# Mutating a minibinder against a bacterial ERCC4 domain protein

The target is a bacterial ERCC4 domain-containing protein.

Target sequence: MPTKTSSKESSDYTDDEQEETPRQPYFVPPPSKRLIIKRNGSSITRQIPKPTVLIDSREKSPFDFSRFPNWIAEVKKQKLNVGDYSVEGMEDLLVLERKTLTDLITTLIQQRIRFFSLCEKMTRYRWRGLLVEASYEDLKSPYGEYTLAHPNAVSGTLDALESRFGIPVIYTSRYRELAEEKAASWISKHFTYWYLESNGMGRVLQEGDL

Starting binder sequence: MDIYEQLRIGFPDRPEKPLMSLALYVYWAVDEQGMTTRDALRSFFAQGYGDMAELEAALRRHDFKD

Modelled complex:
Amino acid sequence: MPTKTSSKESSDYTDDEQEETPRQPYFVPPPSKRLIIKRNGSSITRQIPKPTVLIDSREKSPFDFSRFPNWIAEVKKQKLNVGDYSVEGMEDLLVLERKTLTDLITTLIQQRIRFFSLCEKMTRYRWRGLLVEASYEDLKSPYGEYTLAHPNAVSGTLDALESRFGIPVIYTSRYRELAEEKAASWISKHFTYWYLESNGMGRVLQEGDL
Amino acid sequence: MDIYEQLRIGFPDRPEKPLMSLALYVYWAVDEQGMTTRDALRSFFAQGYGDMAELEAALRRHDFKD
């Protein structure tokens, strides 16, 4: 378990040093990884910083990403305008909304209008996703085998939502660890390619890189 | 009155999970397949997801509207 994940609960203490005047994160060398690309028999090494993930302060049971120090540099809680997760420096560009299968069902029935309003707001983001803590197969029997449910009611609604709003639905797993891993991978990879493009480094893979 | 509230009125004895399962189908059928609420209810029960007598009682109990 990483030792840095507990700093948020100490907000009542003098640990306010995390509120220092922020600098652009990719101009300060954060914890980084090396990306080695082979091109035409030679190697190119790039230093790729790791993102700082922003978690919406209203999220009740957030992923803490503590298991992914190789992908995620840091986690900070802050109020987000839309969604549950974003990246420091990409607050207007990237949004990830997370739903367990149970939360999704309740939302689609009892919070339907509010949820579609959220989806509309997410369309304003360059990179957006609705992460579901379930597989597509899990949607076919959302209450398990002892409650009759039409197999297409949830999946058809999500398929329509994805088409109507252009929001990718990211299916993961009922196992929270796997869902968290998918979120970490999705976030870190979107940050990496945004960083490369934003800094004129070109694409990570080009013809001849393999 | 939204669809879920109408379903609660029309199916007062239906347990919560079966009621939510019905609600998920009706919303999907209305929103994505262009059915009326009444036709969605008939389709759900005709496919075997509930007892037709239950549907007939519900239709007498409440005038379902979109």
């Amino acid at each position: 378990m990483p030792t840095k994940t507990s700093s948020k609960e100490s907000s009542d203490y003098t640990d306010d040093e995390q509120e220092e005047t922020p600098r652009q994160p990719y101009f300060v060398p954060p914890p980084s990884k090396r990306l080695i690309i082979k091109r035409n028999g030679s190697s190119i090494t790039r230093q790729i910083p790791k993102p700082t993930v922003l978690i919406d302060s209203r999220e009740k049971s957030p992923f803490d990403f503590s298991r992914f120090p190789n992908w995620i540099a840091e986690v900070k809680k802050q109020k987000l305008n839309v969604g549950d997760y974003s990246v420091e420096g990409m607050e207007d560009l990237l949004v990830l909304e997370r739903k367990t299968l149970t939360d999704l069902i309740t939302t689609l029935i009892q919070q339907r209008i509010r949820f579609f309003s959220l989806c509309e707001k997410m369309t304003r983001y360059r990179w957006r996703g609705l992460l579901v803590e379930a597989s597509y197969e899990d949607l076919k029997s959302p209450y398990g085998e002892y409650t009759l449910a039409h197999p297409n009611a949830v999946s058809g609604t999500l398929d329509a939502l994805e088409s109507r709003f252009g929001i990718p639905v990211i299916y993961t797993s009922r196992y929270r660890e796997l869902a968290e891993e998918k979120a970490a991978s999705w976030i870190s990879k979107h940050f990496t390619y945004w960083y490369l493009e934003s800094n004129g480094m070109g694409r990570v893979l080009q013809e001849g890189d393999l | 009155m939204d669809i879920y509230e109408q379903l609660r009125i029309g199916f007062p004895d239906r347990p919560e999970k079966p009621l939510m399962s019905l609600a998920l189908y009706v919303y999907w059928a209305v929103d994505e397949q262009g059915m009326t609420t009444r036709d969605a209810l008939r389709s759900f029960f005709a496919q075997g997801y509930g007892d037709m007598a239950e549907l007939e009682a519900a239709l007498r109990r409440h005038d379902f509207k979109d």

Every structure and every effect on binding described here was predicted by computer, not measured.

## Step 1: Y49H

Y49, in a binder loop, rested against the target's loop residues L148, A149 and H150. Compared with the incumbent, which at this point was the starting design, Y49H was predicted to reduce affinity.

The variant had no reliable docked structure, so its contacts were unknown. Histidine is aromatic too, but smaller and more polar, and it may have covered this loop less well than tyrosine. The mutation was dropped.

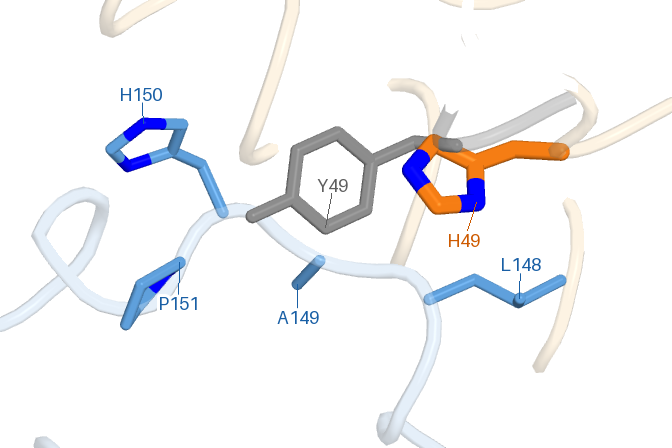
Y49H beside target residues L148, A149, H150 and P151, with the old side chain in gray, the new one in orange and the target in blue. In every panel, a dashed line is a polar contact in that particular model; the description keeps to bonds found in a majority of the models.

## Step 2: K17F

K17, on the binder's second helix, leaned on the target's Y143. Changing it to phenylalanine lowered predicted affinity.

No trustworthy placement of the binder emerged. An aromatic partner for a tyrosine can look attractive, but lysine offers a flexible hydrocarbon stem with a charged tip that stays comfortable in water. A rigid ring perhaps could not fill the same role, and K17 stayed.

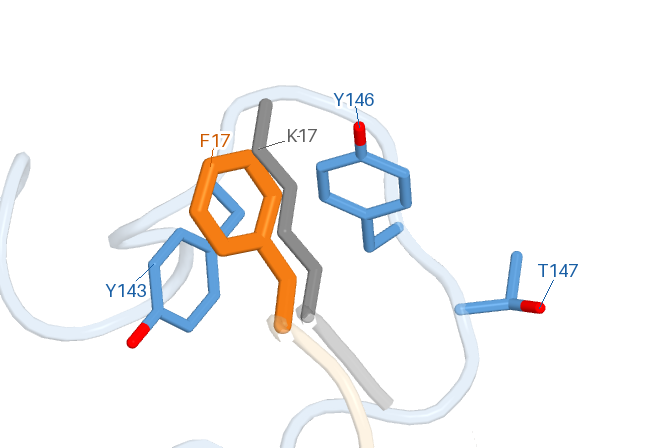
K17F near the target's Y143, Y146 and T147.

## Step 3: D31Q

Farther along the second helix, the binder's D31 formed a salt bridge with the target's R112. Swapped into the incumbent, D31Q severely impaired predicted binding.

The modelled complex was too uncertain to interpret. Glutamine can still form hydrogen bonds, but it has no negative charge to pair with arginine, so losing the salt bridge was the likeliest cause. The aspartate was retained.

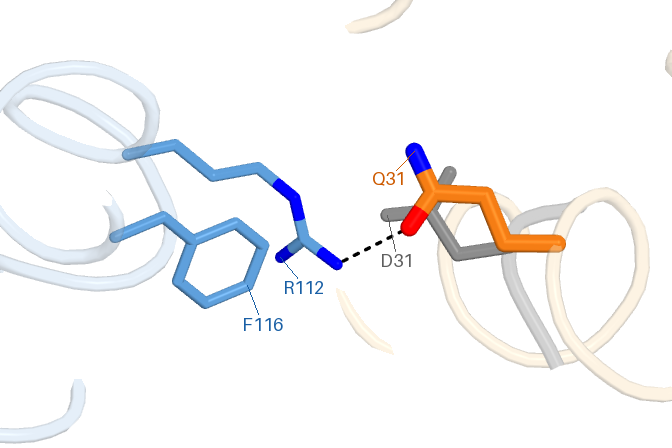
D31Q with target residues R112 and F116.

## Step 4: Y49G

This step removed the side chain of binder residue Y49, which lay across the target's L148, A149 and H150. For Y49G, binding was expected to fall.

The glycine only grazed L148. Elsewhere, the binder's P18 lost the target's T147, and its S21 lost both A149 and a hydrogen bond to the L148 backbone. Binder residue Y4 gained a hydrogen bond to the target's Q110, while M20 reached the target's T106 and L24 its A153.

These gains evidently did not compensate. The pattern suggested that the tyrosine helped seat the binder against the target loop, and the incumbent stood.

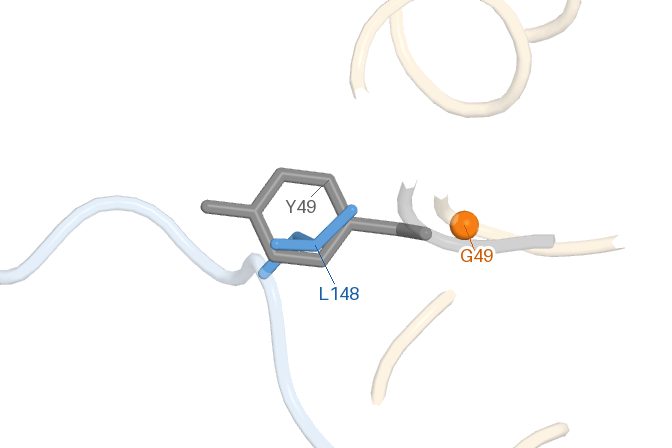
Y49G near the target's L148, with the old binder laid onto the new pose.

## Step 5: Y49V

Here valine replaced the binder's Y49 at its contact with target residues L148 to H150. With this variant, binding was expected to decrease relative to the incumbent.

The prediction did not settle on a dependable binding mode. Valine is hydrophobic but short. Taken with histidine and glycine, it suggested that the position needed the reach and broad face of tyrosine, which was kept.

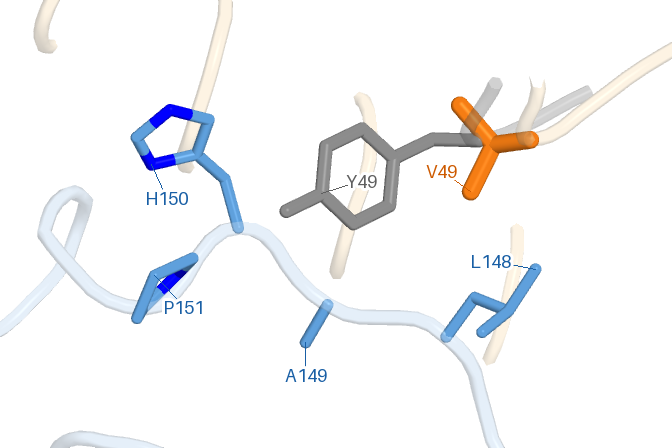
Y49V laid onto the earlier design's pose, next to target residues L148, A149, H150 and P151.

## Step 6: S21Q

S21, in the binder's second helix, touched the target's Y143 and A149 and hydrogen-bonded to the backbone of L148. Relative to the incumbent, S21Q was predicted to weaken affinity.

Where the variant would sit was unclear. Glutamine may have given up serine's short-range hydrogen bond while pushing a polar amide into largely nonpolar surroundings. It was not adopted.

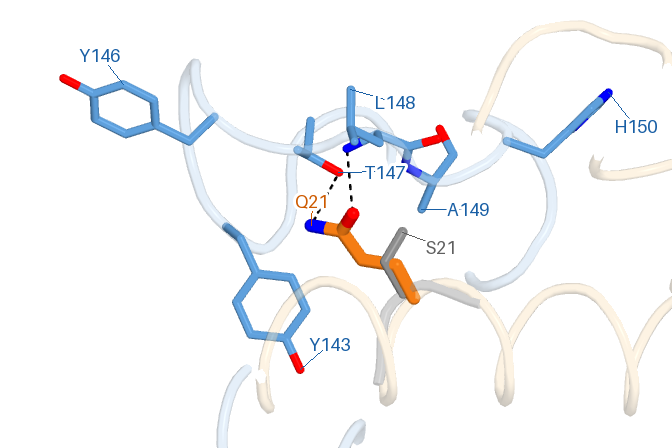
S21Q alongside the target's Y143 and residues Y146 to H150.

## Step 7: L24K

The binder's L24, midway along the second helix, nestled among the target's I105, L108, I109 and V154. Putting lysine there lowered predicted affinity sharply.

No credible complex was obtained, but the chemistry offered a ready explanation. Those target residues form a hydrophobic patch, where a buried charge would lose its surrounding water without finding a partner. The mutation was discarded.

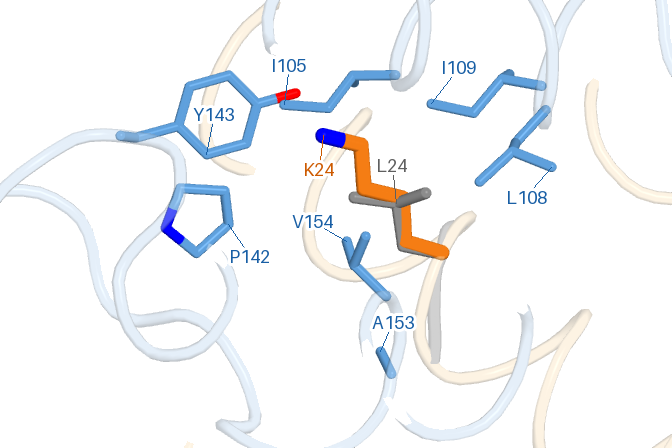
L24K laid onto the earlier design's pose, among target residues including I105, L108, I109 and V154.

## Step 8: E32Q

E32, on the binder's second helix, lay against the target's A160. Introduced into the incumbent, E32Q impaired predicted binding.

The variant's position on the target remained uncertain. Glutamine has nearly the same shape as glutamate, so the charge may have mattered, although a contact with alanine did not explain why. E32 remained in place.

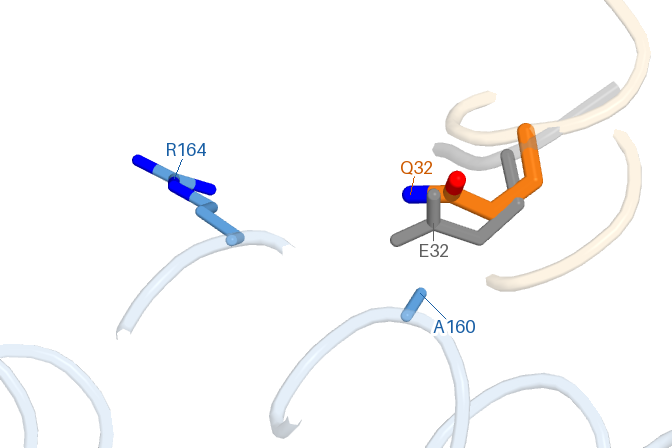
E32Q near the target's A160 and R164.

## Step 9: Y27F

The binder's Y27, also on the second helix, rested against the target's R112. For Y27F, which removes only the hydroxyl group, the model expected binding to drop.

There was no dependable structure to inspect. The hydroxyl may have suited the polar surroundings of the arginine, but tyrosine had shown no hydrogen bond to the target, so the contacts left the result unexplained. The incumbent was unchanged.

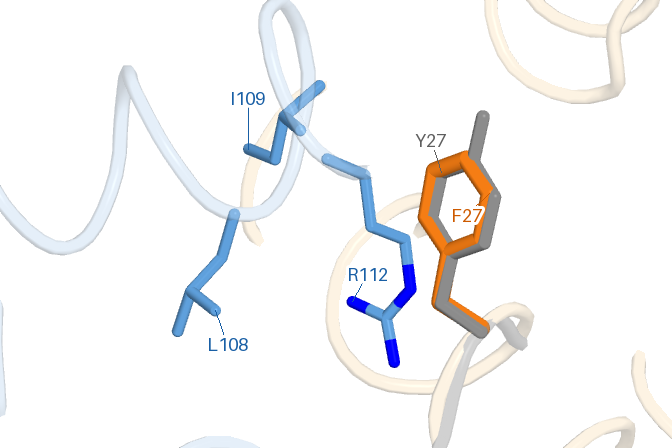
Y27F with target residues L108, I109 and R112.

## Step 10: L24Y

This step put tyrosine in place of the binder's L24, against the target's I105, L108, I109 and V154. Binding was expected to fall far below that of the incumbent.

The variant could not be docked with any certainty. A wide, rigid ring with a polar tip probably fitted the patch poorly. Like lysine, it pointed to a site that preferred a nonpolar, nonaromatic side chain, and it was set aside.

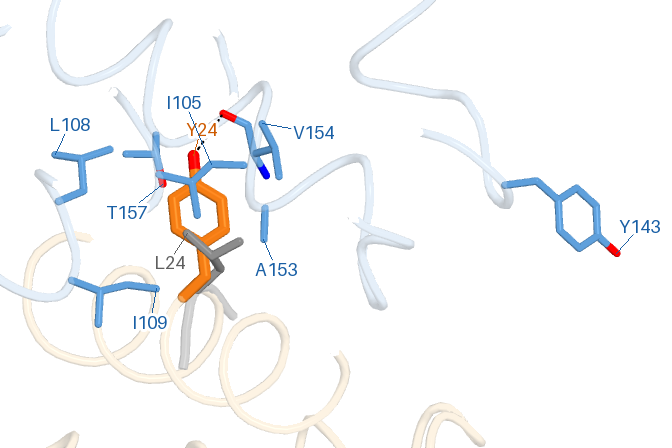
L24Y among target residues including I105, L108, I109, A153 and V154.

## Step 11: Y4Q

Y4, on the binder's first helix, covered the target's I109 and Q110. Compared with the incumbent, Y4Q was predicted to reduce affinity greatly.

The resulting arrangement was too doubtful to yield contacts. Glutamine might pair with Q110, but it lacks the flat aromatic surface that presumably shielded I109 from water. Y4 was kept.

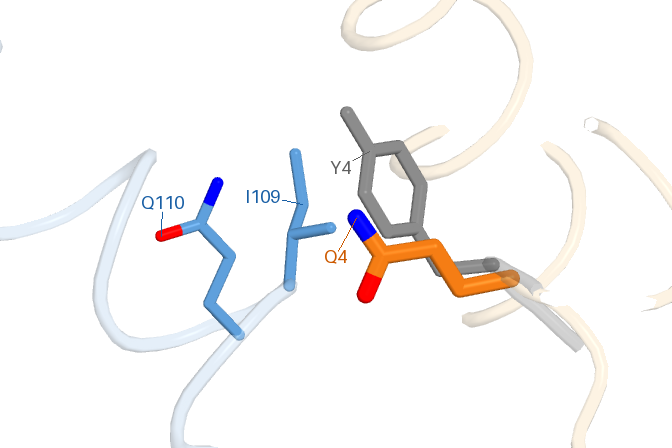
Y4Q beside the target's I109 and Q110.

## Step 12: S21M

Methionine replaced the binder's S21, the residue that touched the target's Y143 and A149 and hydrogen-bonded to the L148 backbone. This mutation raised predicted affinity by a large margin.

M21 lost the hydrogen bond, but it kept Y143 and A149 and extended to the target's P142. The binder's M20 picked up the target's Q110, and its L24 added A153 and T157, while its W28 lost touch with H150 and A153.

Methionine and glutamine are similar in length, so the contrast with step 6 probably came down to polarity. A flexible, nonpolar chain among proline, tyrosine and alanine seemed to be worth more than serine's hydrogen bond. The S21M design became the incumbent.

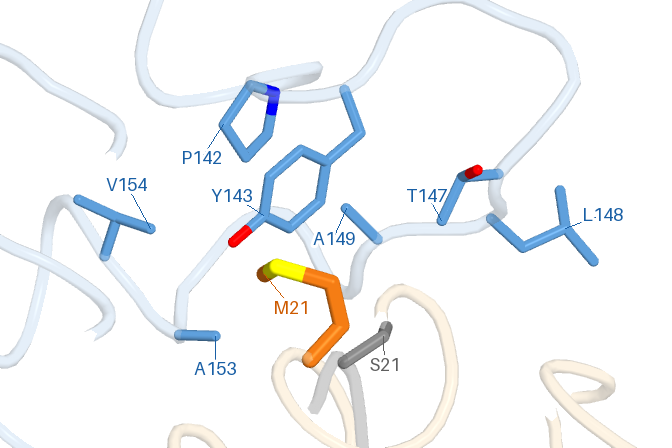
S21M among target residues including P142, Y143, L148 and A149.

## Step 13: W28Y

In the new incumbent, W28 on the binder's second helix lay against the target's N152 and G156. Swapped into this design, W28Y weakened predicted binding.

The tyrosine still touched G156 but no longer reached N152. Glycine has no side chain and leaves a flat spot on a helix, and tryptophan's larger double ring probably covered that area better. The S21M design carried on with W28 intact.

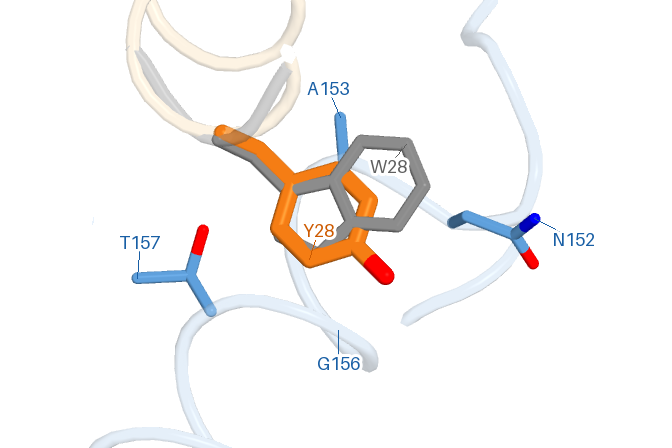
W28Y facing the target's N152, A153, G156 and T157.

## Step 14: L24M

With M21 in place, the binder's L24 contacted the target's I105, L108, I109, A153, V154 and T157. For L24M, the model expected binding to rise.

M24 touched the same target residues, and the differences appeared around it. The binder's M21 now reached the target's I105, and W28 regained H150 and A153. Meanwhile, binder residues F44 and Y49 lost contact with the target's H150 and P151, respectively.

Unlike lysine or tyrosine, methionine kept the position nonpolar and slim, and its unbranched chain may have let the neighbors settle more snugly. L24M joined S21M in the incumbent.

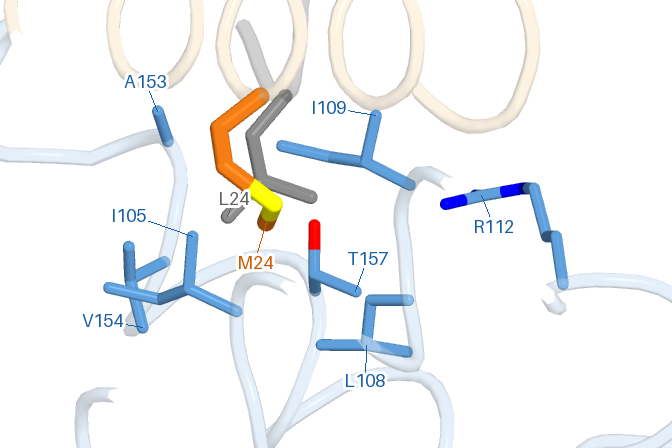
L24M surrounded by target residues including I105, L108, I109, A153, V154 and T157.

## Step 15: Y27E

The binder's Y27 now touched both I109 and R112 on the target. With Y27E, binding was expected to decrease steeply relative to the incumbent.

No convincing bound structure was found. Glutamate might in principle have paired with R112, but the binder's D31 already did so, and the mutation traded a ring for a charge beside hydrophobic I109. Since phenylalanine had also fallen short, the site seemed to want both the ring and the hydroxyl of tyrosine. Y27 stayed.

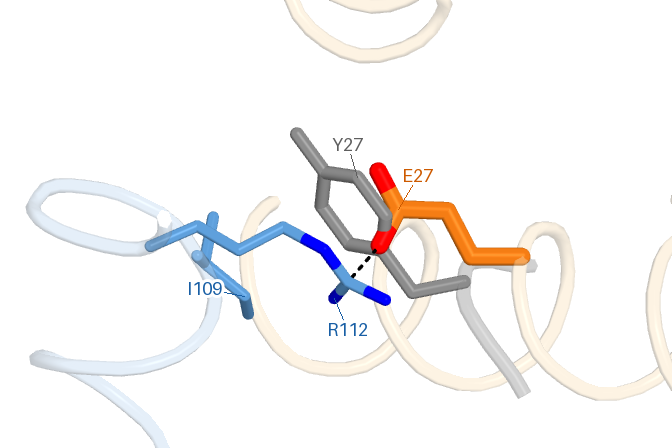
Y27E next to the target's I109 and R112.

## The final design

The best design overall was S21M/L24M. It was predicted to bind far better than the starting design, and its interface was modelled with confidence.

Final binder sequence: MDIYEQLRIGFPDRPEKPLMMLAMYVYWAVDEQGMTTRDALRSFFAQGYGDMAELEAALRRHDFKD

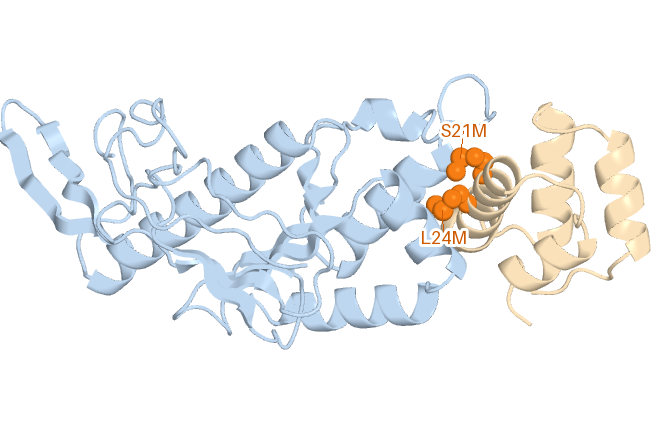
The whole final complex, with the target in pale blue, the binder in pale orange and the mutated side chains M21 and M24 as orange spheres.

## What this target wants from a binder

The predictions favored a binder whose second helix brought flexible, nonpolar side chains to the center of the site. Methionine did best at binder position 21, against the target's I105, P142, Y143 and A149, and at position 24, in the patch around I105, L108, I109 and V154. Glutamine at 21 and lysine or tyrosine at 24 were disfavored.

Around that center, the predictions favored keeping the binder's large aromatics: Y4 on the target's I109 and Q110, Y27 on I109 and R112, W28 over N152 and G156, and Y49 along L148 to H150. Every smaller replacement tried lowered predicted affinity, even phenylalanine at 27.

The binder's charged residues were also preferred as they were, above all D31 opposite the target's R112, with less clear reasons for K17 and E32. Its other contacts, from P18, M20, A23, Y25 and Q47, went untested. On these predictions, the changes to avoid are polar groups in the hydrophobic center, smaller side chains in place of the aromatics, and loss of the salt bridge to R112.